Biochemist: A helix methionine sits in the middle of this site, on a Sutterella protein annotated as an HTH-type FeoC domain-containing transcriptional regulator. The binder is a nanobody, numbered sequentially rather than by an antibody scheme.

Target: MSLLMDIQDYLRRYGTATQPELAQQFRTTFEMVEMVAETLRTKGKVRFTKVLPACASGACSGSCAQTPKHDEGKRVPVRVYEWIGTKP

Starting binder: QVQLVESGGGLVQAGGSLRLSCAASGFRAGPLISAWYRQAPGKEREWVAAISPSGGTTKYADSVKGRFTISRDNAKNTVYLQMNSLKPEDTAVYYCYVLDERDYWGQGTQVTVSA

Structural biologist: Every structure and outcome here is computed, not measured. Each mutant is compared with the current lead, initially the starting binder.

Biochemist: The binder's Tyr97, in CDR3, rests on the target's Met32. Is the target predicted to be bound less tightly after Tyr97→Ile?

Structural biologist: No, more tightly, and this becomes the current lead. Ile97 makes no lasting contact, but the binder's Leu99 shifts from target Leu4 to Met32, and its Ile33 reaches Thr39. Its Glu101 loses a backbone hydrogen bond to Ser2. Removing the ring may let the neighbours settle better.

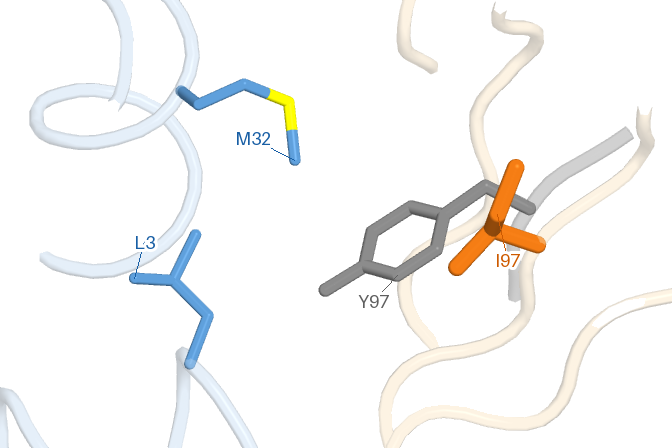
Tyr97→Ile near target Leu3 and Met32, with the old side chain gray, the new one orange and target residues blue. In every panel, a dashed line is a polar contact in that particular model; the description keeps to bonds found in a majority of the models.

Biochemist: Ser52, in CDR2, grazes target Met35. Is predicted binding improved by Ser52→Ala?

Structural biologist: It appears not; it barely changes, so serine stays. Alanine grazes Met35 too, suggesting the hydroxyl contributes little.

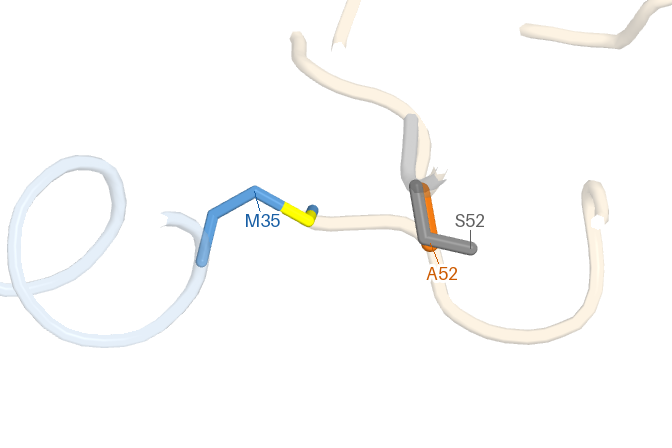
Ser52→Ala beside target Met35.

Biochemist: Gly30, in CDR1, has no stable contact with the target. Say what Gly30→Ser does to the modelled interaction.

Structural biologist: Nothing notable; it holds, and glycine stays. Serine finds no partner either.

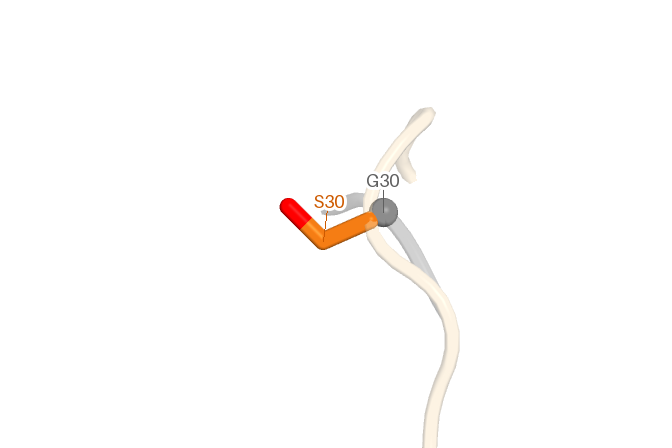
Gly30→Ser, with no target residue close enough to draw.

Biochemist: Thr57, in CDR2, brushes target Met35 and Glu38. True or false: Thr57→Arg weakens predicted binding.

Structural biologist: False; it barely shifts, and the lead stands. Arginine packs against Glu38 and forms a salt bridge with it, but also approaches the target's Arg41. Attraction and repulsion may cancel.

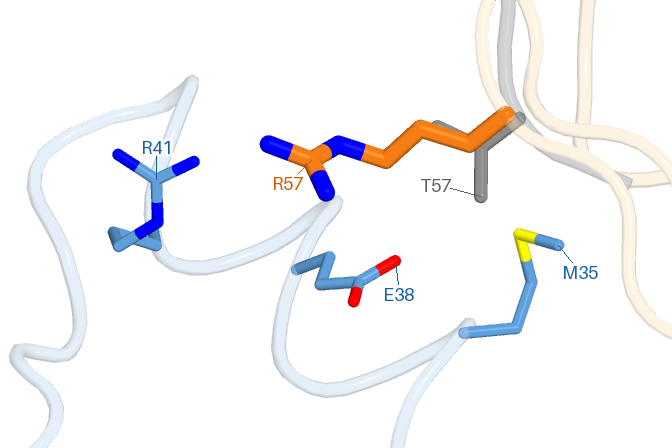
Thr57→Arg with target Met35, Glu38 and Arg41.

Biochemist: Ile33, in CDR1, lies against target Met35, Val36 and Thr39. With Ile33→Phe, does the modelled binder hold on any differently?

Structural biologist: Yes, it holds far less well, and no reliable pose emerges. The ring is probably too large for the space isoleucine fills.

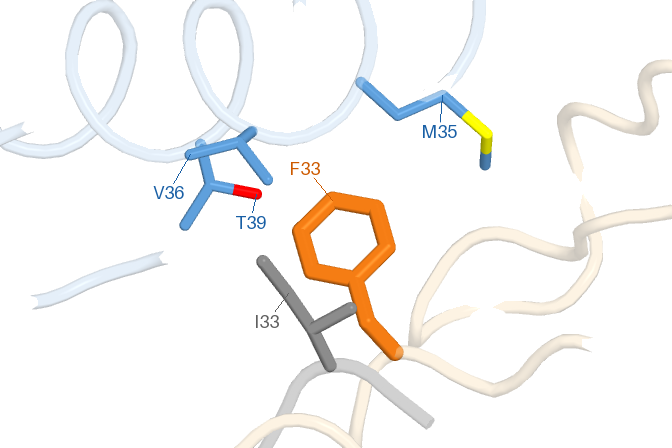
Ile33→Phe with target Met35, Val36 and Thr39.

Biochemist: Asp103, in CDR3, contacts target Ser2 and hydrogen-bonds to the Leu3 backbone. Should we expect looser binding after Asp103→Val?

Structural biologist: Yes, much looser, with no dependable placement. Valine's side chain cannot accept a hydrogen bond, which likely removes an anchor at the target's N-terminus.

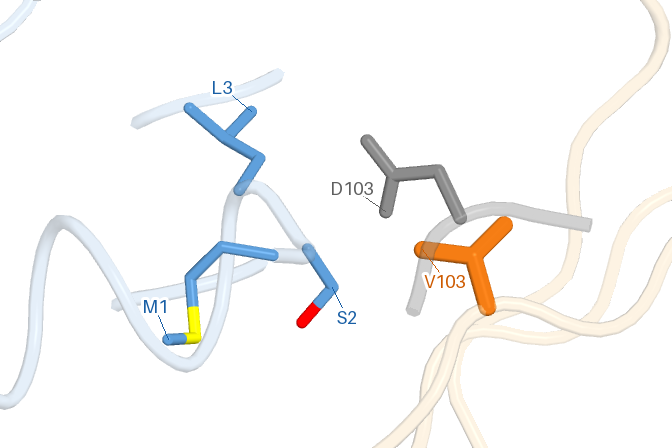
Asp103→Val with target Met1, Ser2 and Leu3.

Biochemist: Back to Ser52 and its light touch on target Met35. Does Ser52→Leu improve the prediction?

Structural biologist: It appears not; binding worsens. Leucine packs against Met35 and Glu38, and the binder's Ala50 meets Met35. Despite the extra contacts, the bulk may crowd the helix.

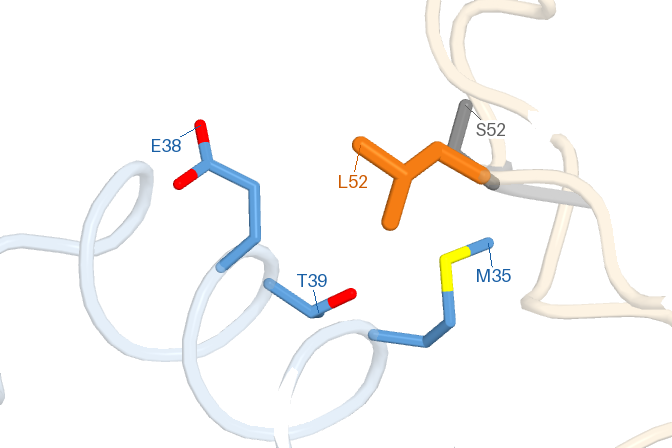
Ser52→Leu with target Met35, Glu38 and Thr39.

Biochemist: Thr57 still skims target Met35 and Glu38. What does Thr57→Ser do to the computed interaction?

Structural biologist: It tightens it, so Ser57 joins Ile97 in the current lead. Serine hydrogen-bonds to Glu38, and the binder's Ala50 now packs against Met35. Without threonine's methyl, the hydroxyl may orient more freely, and it brings no positive charge near Arg41.

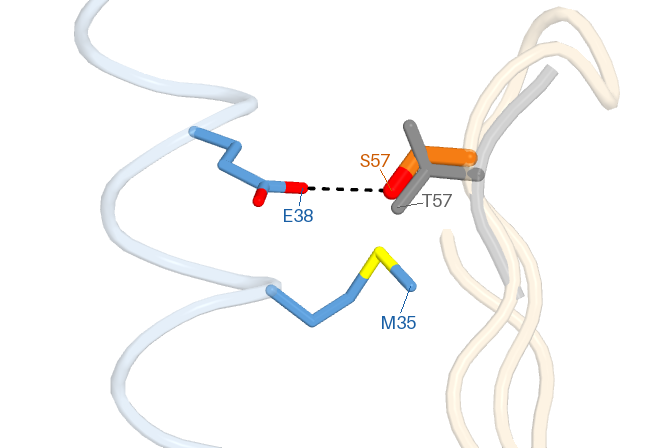
Thr57→Ser with target Met35 and Glu38.

Biochemist: Take that Ala50, in CDR2, against target Met35. True or false: Ala50→Leu makes a weaker predicted binder.

Structural biologist: True, far weaker, and the binder cannot be placed with confidence. There is probably room for little more than a methyl.

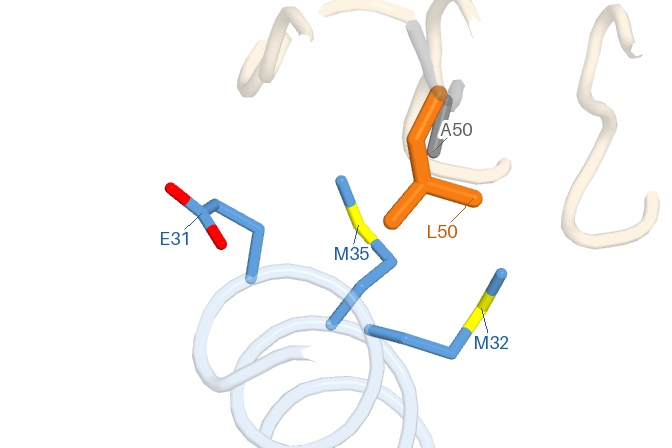
Ala50→Leu with target Glu31, Met32 and Met35.

Biochemist: Lys59, in CDR2, runs along target Glu31, Glu34 and Met35 and forms a salt bridge with Glu38. Does Lys59→Leu change the modelled hold?

Structural biologist: Yes, it largely loses hold, leaving the pose uncertain. Leucine offers no charge to three glutamates, a likely cost.

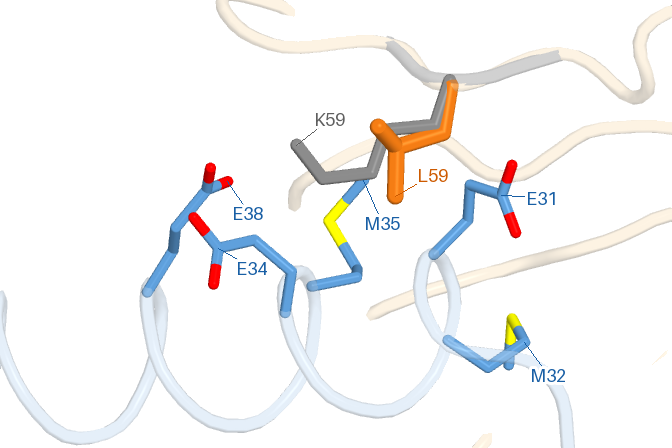
Lys59→Leu, laid onto the earlier design's pose, with target Glu31, Met32, Glu34, Met35 and Glu38.

Biochemist: Ser52 remains at the edge of target Met35. Is binding predicted to be less tight after Ser52→Tyr?

Structural biologist: Yes, far less tight, with no convincing pose. Alanine is tolerated, leucine hurts and tyrosine hurts more, which suggests a size limit.

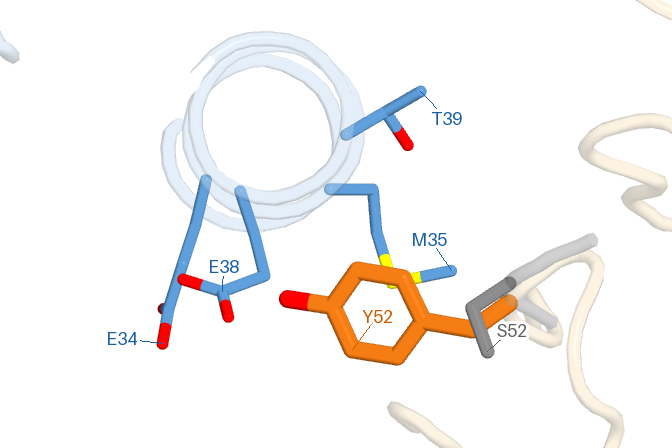
Ser52→Tyr with target Glu34, Met35, Glu38 and Thr39.

Biochemist: Ile33 still touches target Met35, Val36 and Thr39. With Ser57 now present, does Ile33→Phe improve predicted binding?

Structural biologist: It appears not; binding again worsens sharply, without a trustworthy pose. Ser57 apparently makes no more room for the ring.

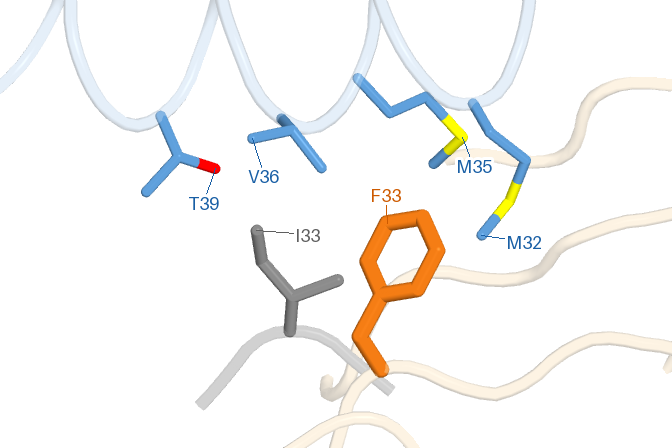
Ile33→Phe with target Met32, Met35, Val36 and Thr39.

Biochemist: The binder's Ala35, in CDR1, sits against target Met32. Say what Ala35→Met does to the predicted interaction.

Structural biologist: It loosens it greatly, and no arrangement is credible. The long side chain probably competes for the space that Met32 occupies.

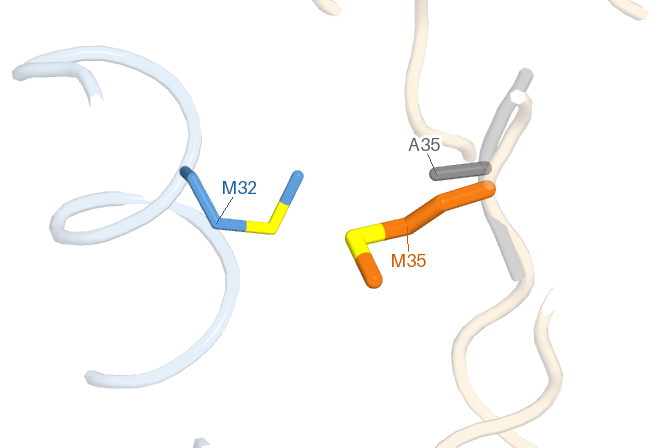
The binder's Ala35→Met beside target Met32.

Biochemist: Lys59 has its salt bridge to target Glu38, plus contacts with Glu31, Glu34 and Met35. True or false: Lys59→His weakens computed binding.

Structural biologist: True, by a lot. Histidine keeps Glu31 and Met35 but loses Glu34 and the salt bridge. It is shorter and mostly uncharged, which could explain both losses.

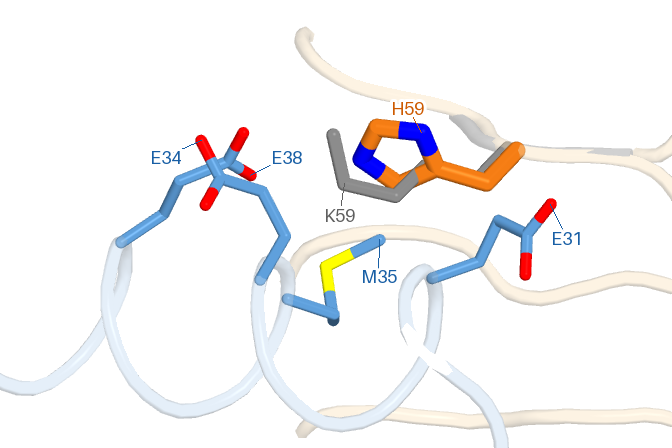
Lys59→His with target Glu31, Glu34, Met35 and Glu38.

Biochemist: Pro53, in CDR2, only just reaches target Thr39. Would Pro53→Thr be expected to alter the hold?

Structural biologist: Yes, it weakens it greatly. Threonine makes no consistent contact, the binder's Ala50 leaves Met35, and its Asp103 loses a hydrogen bond to Ser2. Proline may matter by shaping the loop.

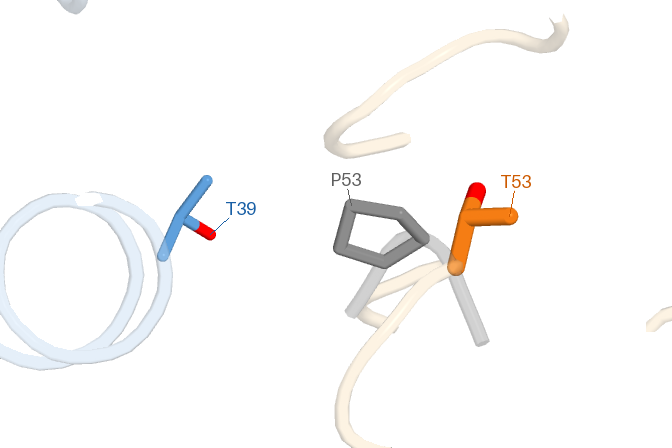
Pro53→Thr beside target Thr39.

Biochemist: Asp100, in CDR3, makes a backbone hydrogen bond to target Ser2. Is the modelled target bound less tightly after Asp100→Ala?

Structural biologist: No, more tightly, and Ala100 enters the current lead. The backbone bond survives, and the binder's Glu101 gains a backbone-to-backbone bond with Ser2, although Asp103 loses its own bond to that serine. Removing a charge from this acidic loop may help it settle.

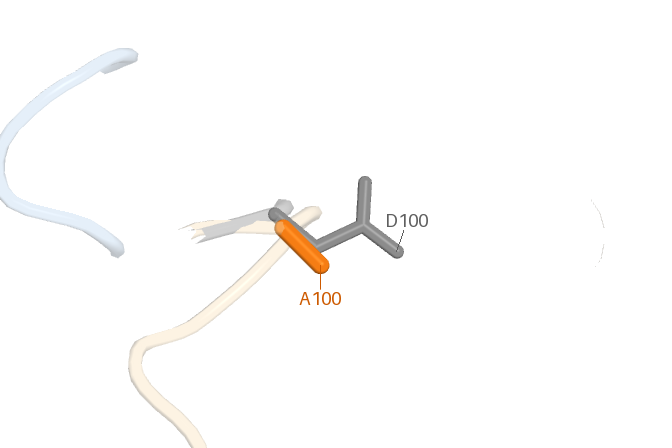
Asp100→Ala, with no target residue close enough to draw.

Biochemist: Again Lys59, spanning target Glu31, Glu34, Met35 and Glu38. Is predicted binding improved by Lys59→Arg?

Structural biologist: It appears not; it becomes far worse. Arginine keeps the Glu38 salt bridge and touches Glu31 and Met35, but loses Glu34. Charge alone seems insufficient, so lysine's slender shape probably matters too.

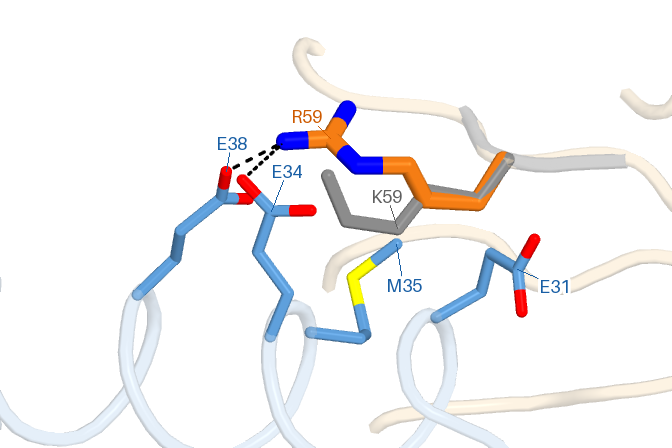
Lys59→Arg with target Glu31, Glu34, Met35 and Glu38.

Biochemist: Ile51, in CDR2, has only a glancing contact with target Met35. What does Ile51→Asp do to the modelled interaction?

Structural biologist: It loosens it severely. Aspartate touches Met35 just as lightly, while the binder's Glu101 loses its backbone bond to Ser2. The contacts hardly explain so large a drop. This position usually faces the nanobody's core, where a charge could disturb the fold.

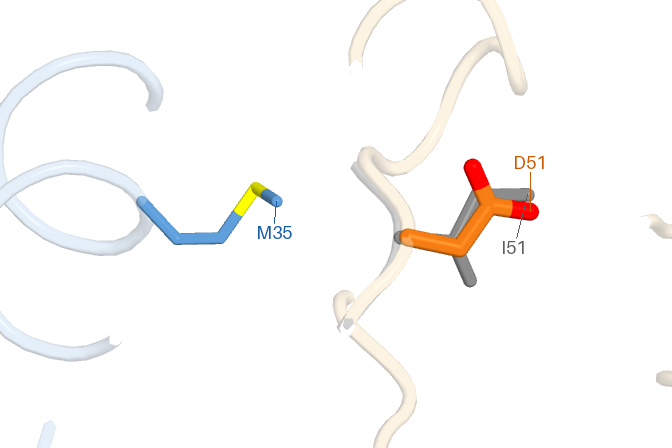
Ile51→Asp beside target Met35.

Biochemist: Which design comes out best?

Structural biologist: The one carrying Tyr97→Ile, Thr57→Ser and Asp100→Ala. It is predicted to bind far better than the start, with a confidently modelled interface.

Final binder: QVQLVESGGGLVQAGGSLRLSCAASGFRAGPLISAWYRQAPGKEREWVAAISPSGGSTKYADSVKGRFTISRDNAKNTVYLQMNSLKPEDTAVYYCIVLAERDYWGQGTQVTVSA

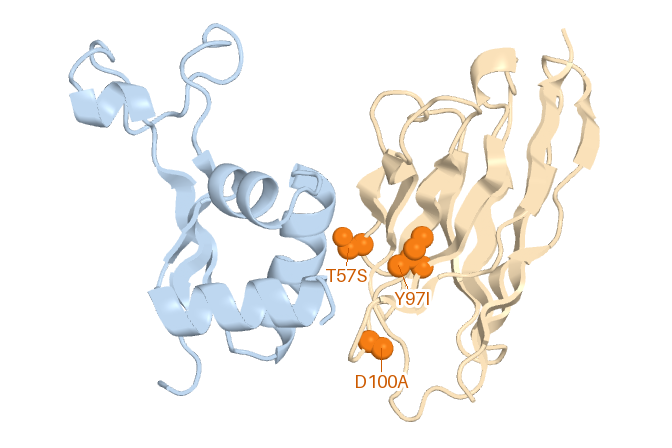
The final complex, with the target pale blue, the binder pale orange and the side chains that differ from the start as orange spheres.

Biochemist: What does this target want from a binder?

Structural biologist: The predictions favor a close, nonpolar fit around its Met32 and Met35, supplied by the binder's Ile33, Ala35, Ala50 and Leu99, along with framework Trp47, which no mutant tests. The target's acidic helix face suits lysine specifically at binder position 59, and a small hydrogen-bond donor at 57 for Glu38. Its N-terminal Ser2 and Leu3 are best met by the backbone of binder residues 100 and 101 and by an acceptor such as Asp103.

All three retained replacements make a side chain smaller, including isoleucine at 97 and alanine at 100. The predictions argue against added bulk at binder positions 33, 35, 50 and 52, a nonpolar residue at 103, and giving up Ile51 or Pro53, however little those two touch the target.